The target was a bacterial SDR family NAD(P)-dependent oxidoreductase.

Target sequence: MTSKKDLDGALAWIDLTGKVAHVTGGAKGIGKGIATALAMAGARVMVSDINLEGAQAVAAEIGGAAMALDVTDRAAVDEAMTQTAEELGSLDILVNNAGVYIGYGGPVEQITDDMWKTL

Starting nanobody, numbered sequentially along the chain: QVQLVESGGGSVQAGGSLRLSCAASGSTLSNRAVGWFRQAPGKEREGVAALYTGTGFIYYADSVKGRFTVSLDNAKNTVYLQMNSLKPEDTALYYCAASPSRRGGLRYPENYDYWGQGTQVTVSA

Here is the predicted structure of the unmutated complex.
């Protein structure tokens, strides 16, 4: 938590405090990078991946939460989104970064790219 | 349908460790909310640490984060609470709870149907 609060000046003008994000495929690579950036901007982040241990490691680094999720399973996706809202209080941002786009509310990568670049 | 039996409570000095066990019988803990709650005298029962076995999501109360670890041993149908760096304010009656399905946030006692009898944890200064 302390390192999360030591935000660099590059993100000082972006404030997602009070927002909740879910990042699929967040255990490594681009997904991890996005989860880290959202957390640095003040969001509460749920990190999901088929690799639960990897998601847990990222969540521990950024002060977020983790769950296992196979995005090709529609019922699992619905449950994951419901659980995110129940446990973190809302679901404001969905980053559909996993290899298959089963997005809640449309093409999330485009929205996330815009948020990332403008934020 | 599910019976829960806690064990491992006791007295310990501040800074010490205890491991609580909750053995479940009558049904497996697969796809269930399971967790640990505590109640100090004069206080409401509060969620300490819980997990949903379907997604692996784990809840920890802020007051125990980094000190307590919840885990599940599927083979023994037993959920554990490893409690490290114990403080006097952790003194409470600790309960194991389970639900037949997840139906809300894991921290809330009203989302659980099955409860153990509790095991006392006392932490002296």
């Amino acid at each position: 938590m302390t390192s999360k609060k030591d935000l660099d000046g590059a993100l000082a003008w972006i404030d997602l405090t009070g927002k909740v994000a879910h990042v699929t495929g967040g255990a490594k690579g681009i997904g991890k990078g996005i989860a880290t950036a959202l957390a640095m901007a003040g969001a509460r982040v749920m990190v999901s991946d088929i690799n639960l241990e990897g998601a847990q490691a990222v969540a521990a680094e950024i002060g977020g939460a983790a769950m296992a999720l196979d995005v090709t399973d529609r019922a699992a996706v619905d449950e994951a989104m419901t659980q995110t809202a129940e446990e973190l209080g809302s679901l404001d941002i969905l980053v559909n970064n996993a290899g298959v786009y089963i997005g809640y509310g449309g093409p999330v990568e485009q929205i996330t790219d815009d948020m990332w670049k403008t934020l | 349908q599910v019976q829960l039996v806690e064990s491992g409570g006791g007295s310990v000095q501040a800074g010490g460790s205890l491991r609580l066990s909750c053995a479940a019988s009558g049904s497996t803990l697969s796809n269930r909310a399971v967790g640990w709650f505590r109640q100090a005298p004069g206080k409401e029962r509060e969620g300490v640490a819980a997990l949903y076995t379907g997604t692996g999501f784990i809840y920890y109360a802020d007051s125990v984060k980094g000190r307590f670890t919840v885990s599940l041993d599927n083979a023994k149908n037993t959920v554990y609470l490893q409690m490290n760096s114990l403080k006097p304010e952790d003194t409470a009656l600790y309960y194991c709870a389970a639900s037949p399905s997840r139906r809300g946030g894991l921290r809330y006692p009203e989302n659980y149907d099955y409860w153990g009898q509790g095991t006392q944890v006392t932490v002296s200064a």

All structures and binding outcomes described here were computed, and none was measured.

## Variant 1: R102L/G105L/L106P

It was through R102L/G105L/L106P that the binder's CDR3 was modified, and its predicted affinity fell sharply. R102 had formed salt bridges with target E79 and E86, and the L106 backbone had hydrogen-bonded to target E87. Leucine has no charge and proline no backbone NH, so both interactions may have been lost, but the variant could not be docked reliably. The starting design remained the incumbent.

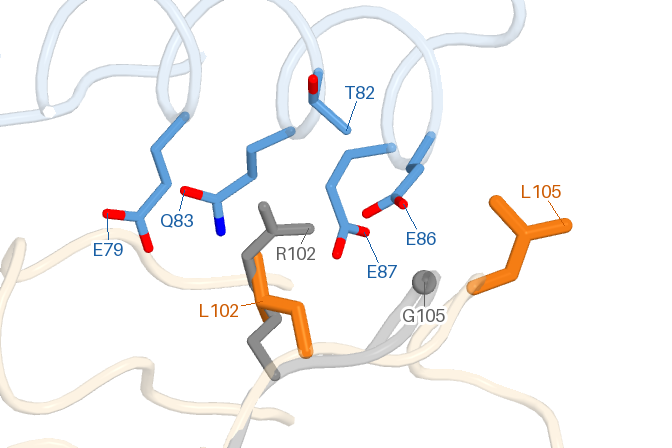
R102L and G105L laid onto the earlier pose near target E79, E86 and E87, with old side chains gray, new ones orange and target residues blue. In every panel, a dashed line is a polar contact in that particular model; only those that persist from model to model count as bonds in the text.

## Variant 2: T55N/R102T

The model suggested that T55N/R102T enhanced recognition of the target, and this variant became the incumbent. In CDR2, N55 kept threonine's hydrogen bonds to the backbone of target A68 and to Q83, while adding packing against M67 and A68. T102 gave up both of arginine's salt bridges. The closer fit at 55 may have outweighed that loss, although neither mutation was tested alone.

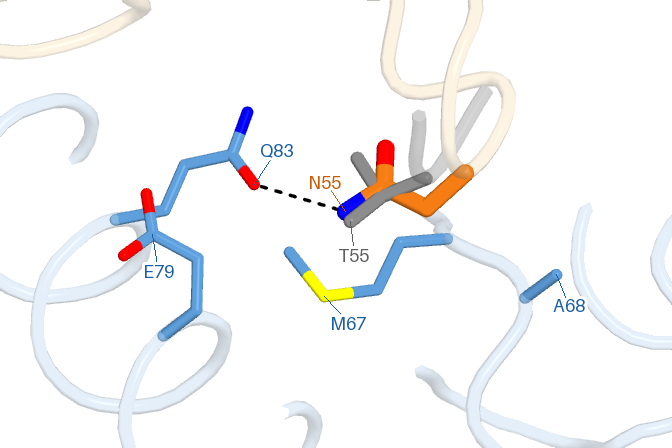
T55N beside target M67, A68, E79 and Q83.

## Variant 3: N55T/G104N

Introduced into the incumbent, N55T/G104N produced a large loss in predicted binding. Threonine at 55 preserved the hydrogen bonds but no longer packed against target M67 and A68. In CDR3, G104 had made a backbone hydrogen bond to target E86, whereas N104 only grazed E86 and E87. Glycine may have allowed a loop shape that was harder to reach with a side chain present.

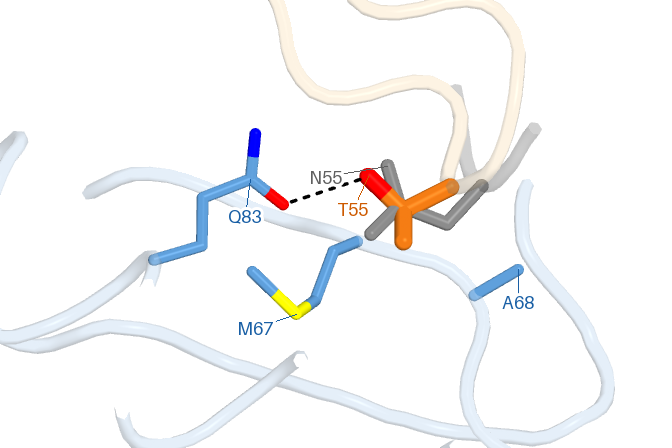
N55T beside target M67, A68 and Q83.

## Variant 4: T102Q/R103N/G105R

Under T102Q/R103N/G105R, predicted affinity went down. Q102 gained a hydrogen bond to target E79, and R105 packed against target E86 and bonded to its backbone. However, N103 lost arginine's salt bridge to E79. Binder Y52 gained contacts with target Q83 and E87, while F57 lost its packing on Q83. The new contacts apparently did not compensate for the lost charge pair and packing.

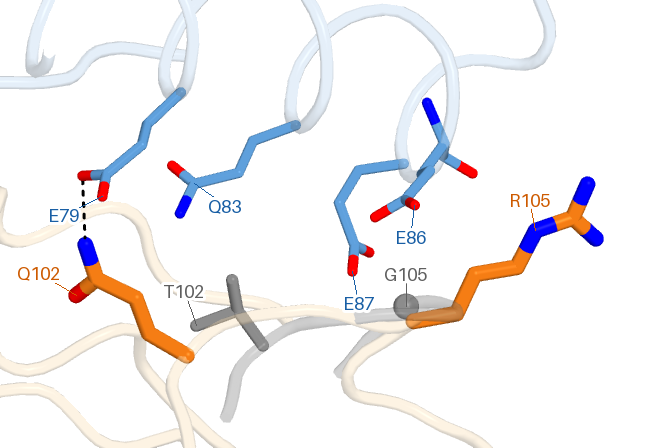
G105R and T102Q near target E79, Q83, E86 and E87.

## Variant 5: Y52G/F57Y

When Y52G/F57Y was introduced, the modelled complex was much weaker. Y57 added a hydrogen bond to target E87 and still packed against M46, A65 and E87, though no longer against Q83. Y52 had only brushed target Q83, so its direct contacts explained little. Replacing its ring with glycine may have removed support for CDR2.

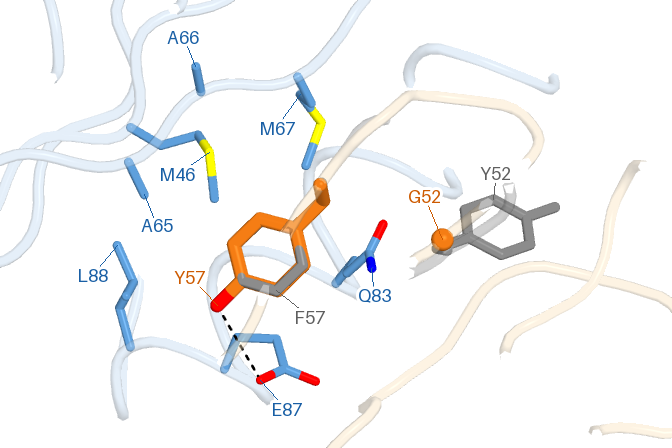
F57Y and Y52G near target M46, A65, Q83 and E87.

## Variant 6: Y52R/R103L

In simulations, the Y52R/R103L variant bound far less favorably than the incumbent. No dependable pose emerged, so its contacts were unknown. With threonine already at 102, R103L removed the arginine that paired with target E79. Y52R also exchanged an aromatic ring for a flexible, charged chain, and either mutation could have been responsible.

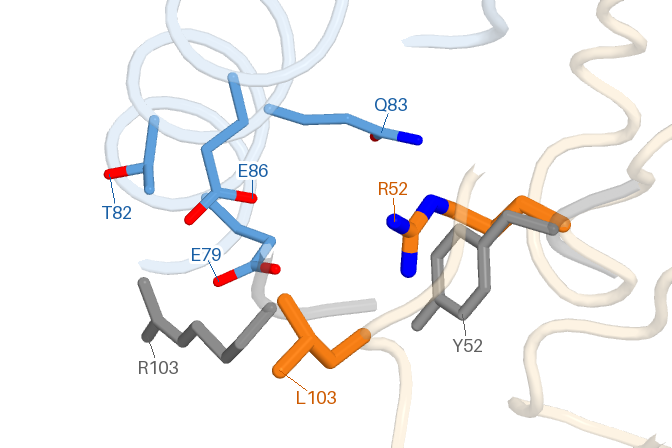
R103L and Y52R laid onto the earlier pose near target E79, T82, Q83 and E86.

## Variant 7: G104H/L106N

With the binder modified through G104H/L106N, predicted affinity fell steeply. N106 retained leucine's backbone hydrogen bond and packing with target E87. H104, like N104 before it, lost the backbone hydrogen bond to target E86. This again suggested that 104 had little tolerance for a side chain, although the more polar residue at 106 might also have contributed.

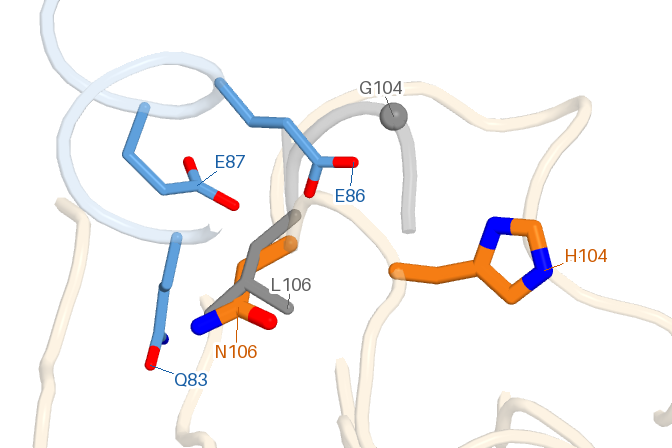
G104H and L106N near target Q83, E86 and E87, with the old binder laid onto the new pose.

## Variant 8: F57Y/G105A

The model indicated that F57Y/G105A improved recognition, and both mutations were carried forward. Y57 kept all of phenylalanine's packing against target M46, A65, Q83 and E87, and its hydroxyl allowed a hydrogen bond to E87. A105 packed against target E86, which glycine had scarcely reached. Since F57Y had also appeared in variant 5, the loss there probably owed more to Y52G.

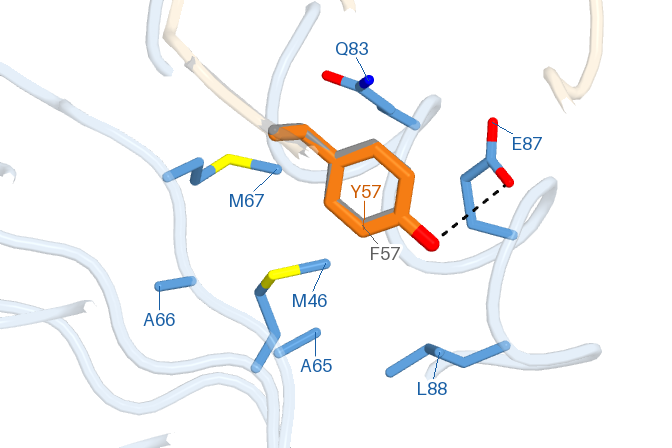
F57Y beside target M46, A65, Q83 and E87.

## Variant 9: Y57K/L106P

Placed in the new incumbent, Y57K/L106P produced a large loss in computed binding. The model could not place this variant with confidence. Lysine lacked the broad ring that had covered target M46 and A65, and proline could not donate a backbone hydrogen bond to target E87. Both variants carrying L106P had thus lost a defined pose, though each contained other mutations.

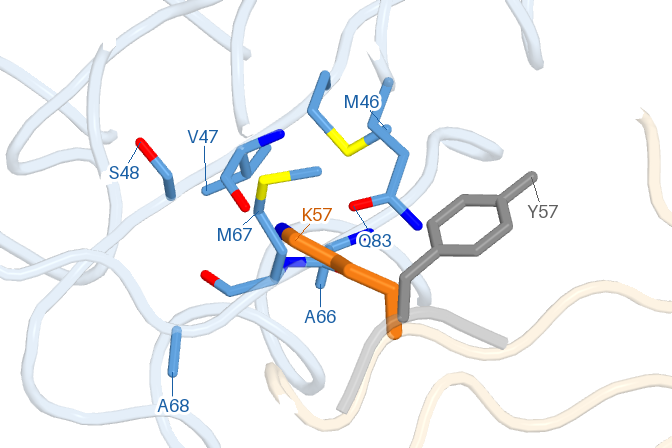
Y57K laid onto the earlier pose near target M46, A66, M67 and Q83.

## Variant 10: I58V/L106Q

Under I58V/L106Q, expected affinity declined. V58 lost isoleucine's marginal contact with target Q56 and A66, while Q106 kept leucine's contacts with target E87. Elsewhere, binder R103 lost its salt bridges to target E79 and E86 and its packing on Q83. New contacts from binder G104 and A105 evidently did not make up for this, suggesting that the cost arose indirectly, through a shift in CDR3.

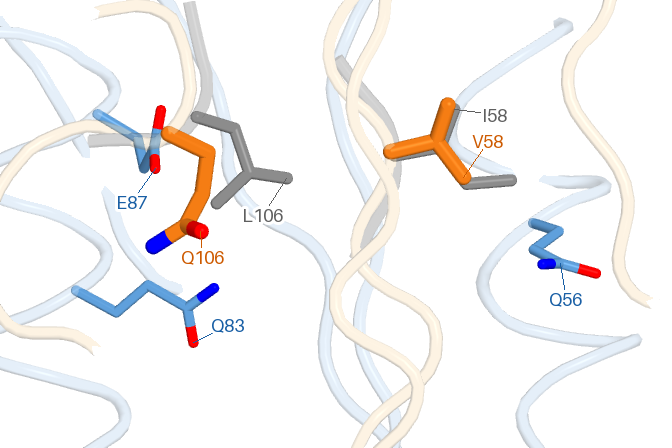
L106Q and I58V near target Q56, Q83 and E87.

## Variant 11: P100S/T102R/Y108D

When P100S/T102R/Y108D was introduced, the predicted complex was tighter, and this variant became the incumbent. The restored R102 bridged target E79 and E86 and packed against Q83, taking over those contacts from binder R103. Binder R107 also gained a salt bridge to target E87, so arginines now engaged all three glutamates. Positions 100 and 108 made no lasting target contact before or after mutation. They may have influenced loop shape, but the gain could not be assigned to any one mutation.

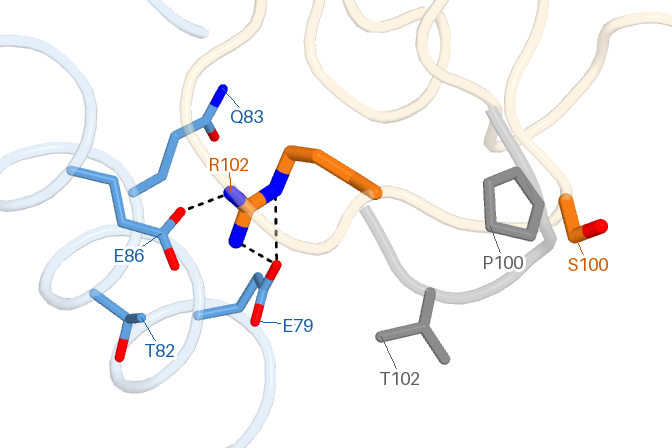
T102R and P100S near target E79, Q83 and E86, with the old binder laid onto the new pose.

## Variant 12: N55Y/Y57H/A105V

In simulations, the N55Y/Y57H/A105V variant bound much less favorably than the incumbent. Its pose was too uncertain to reveal contacts. Tyrosine may have been too bulky where N55 had fitted against target M67 and A68, and histidine may have been too short to reproduce the bond from Y57 to target E87. Valine also added bulk beside target E86.

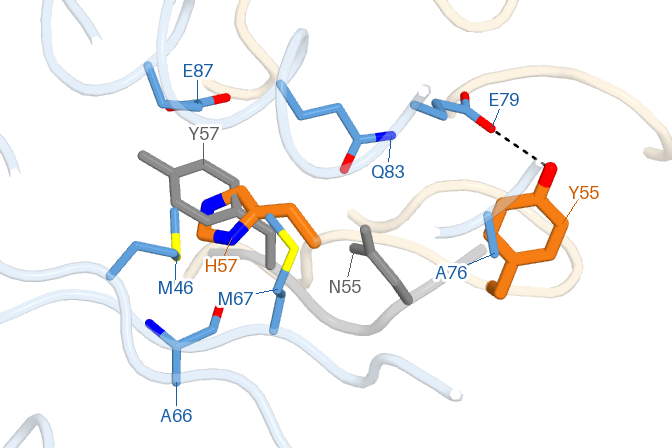
N55Y and Y57H near target M46, M67, Q83 and E87.

## Variant 13: R102N/R107K

Modifying the binder through R102N/R107K lowered its predicted affinity greatly. N102 lost the salt bridges to target E79 and E86. K107 kept a positive charge, yet lost both the salt bridge to target E87 and the hydrogen bonds to the backbone of E86 and E87. Charge alone therefore seemed insufficient at 107, where arginine's guanidinium group could donate hydrogen bonds to several acceptors at once.

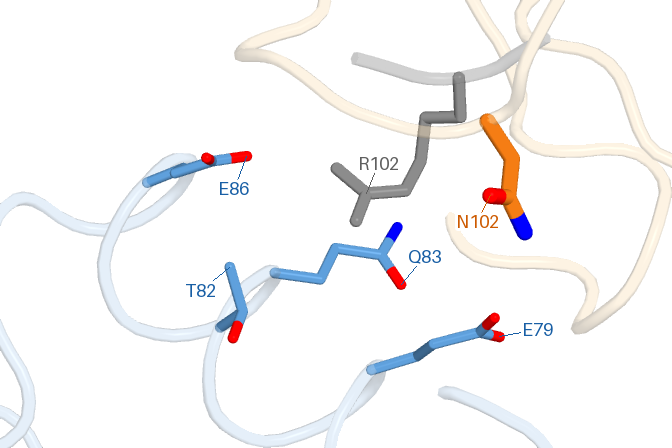
R102N near target E79, T82, Q83 and E86.

## Variant 14: N55L/Y57L/R102N

The model suggested that N55L/Y57L/R102N strongly hindered recognition. L55 packed against target M67, E79, A80 and Q83 and kept the backbone bond to A68, but lost the hydrogen bond to Q83. L57 lost the hydrogen bond to target E87, and N102 made no stable contact. New hydrogen bonds from binder Y52 and G104 did not rescue the variant. Hydrophobic packing appeared to be a poor substitute for the lost polar interactions.

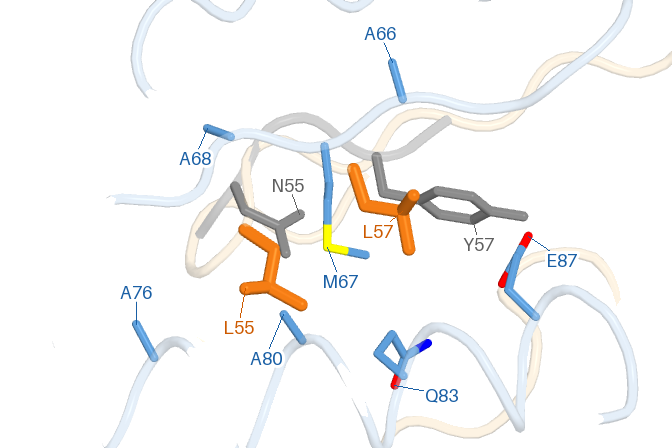
N55L and Y57L near target M67, A68, A80, Q83 and E87.

## Variant 15: Y52R/N55T/Y57F

Introduced into the incumbent, Y52R/N55T/Y57F produced a large loss in predicted binding. R52 barely reached target Q83 and formed no salt bridge. T55 kept only the backbone bond to target A68, and F57 kept its packing but lost the hydrogen bond to target E87. Binder R102 also lost its contacts with target Q83 and E86, despite new contacts from R103 and G104. Changes in CDR2 thus seemed to disturb CDR3 as well.

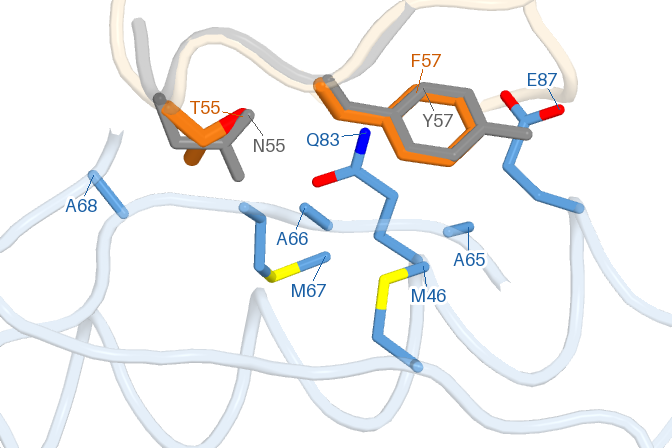
Y57F and N55T near target M46, M67, A68, Q83 and E87.

## The resulting design

Variant 11 was the best design overall. It carried T55N/F57Y/P100S/G105A/Y108D, had a confidently modelled interface and was predicted to bind far better than the starting nanobody.

Final sequence: QVQLVESGGGSVQAGGSLRLSCAASGSTLSNRAVGWFRQAPGKEREGVAALYTGNGYIYYADSVKGRFTVSLDNAKNTVYLQMNSLKPEDTALYYCAASSSRRGALRDPENYDYWGQGTQVTVSA

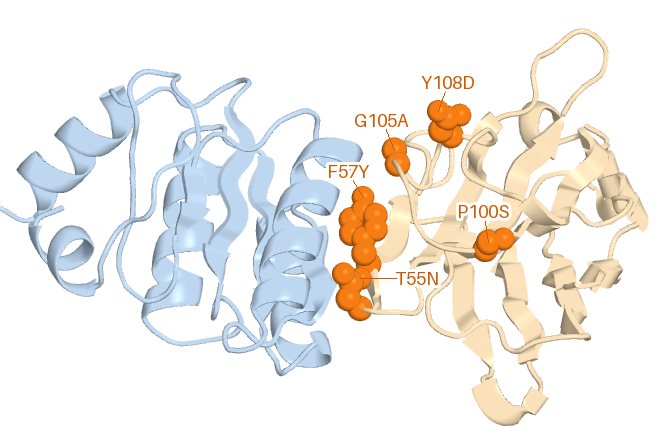
The final complex, with the target pale blue, the binder pale orange and side chains that differ from the start as orange spheres.

## What the predictions favored

The predictions favored a binder that covered the target's strand residues with CDR2 and met its acidic helix with CDR3. At binder position 55, they favored a compact polar side chain, asparagine, which packed against target M67 and A68 and bonded to Q83. At 57, they favored tyrosine, whose ring covered target M46 and A65 and whose hydroxyl could reach E87.

In CDR3, they favored an arginine directed at target E79 and E86, supplied by 102 in the best design and by 103 in earlier incumbents. They also favored arginine at 107 for target E87, with leucine at 106 packing and making a backbone bond beside it. Small residues suited 104 and 105, namely glycine and alanine.

The changes to avoid were proline or a polar amide at 106, lysine at 107, a side chain at 104, replacement of Y52, and loss of arginine from both 102 and 103. Because every variant combined mutations, each of these preferences remained an inference.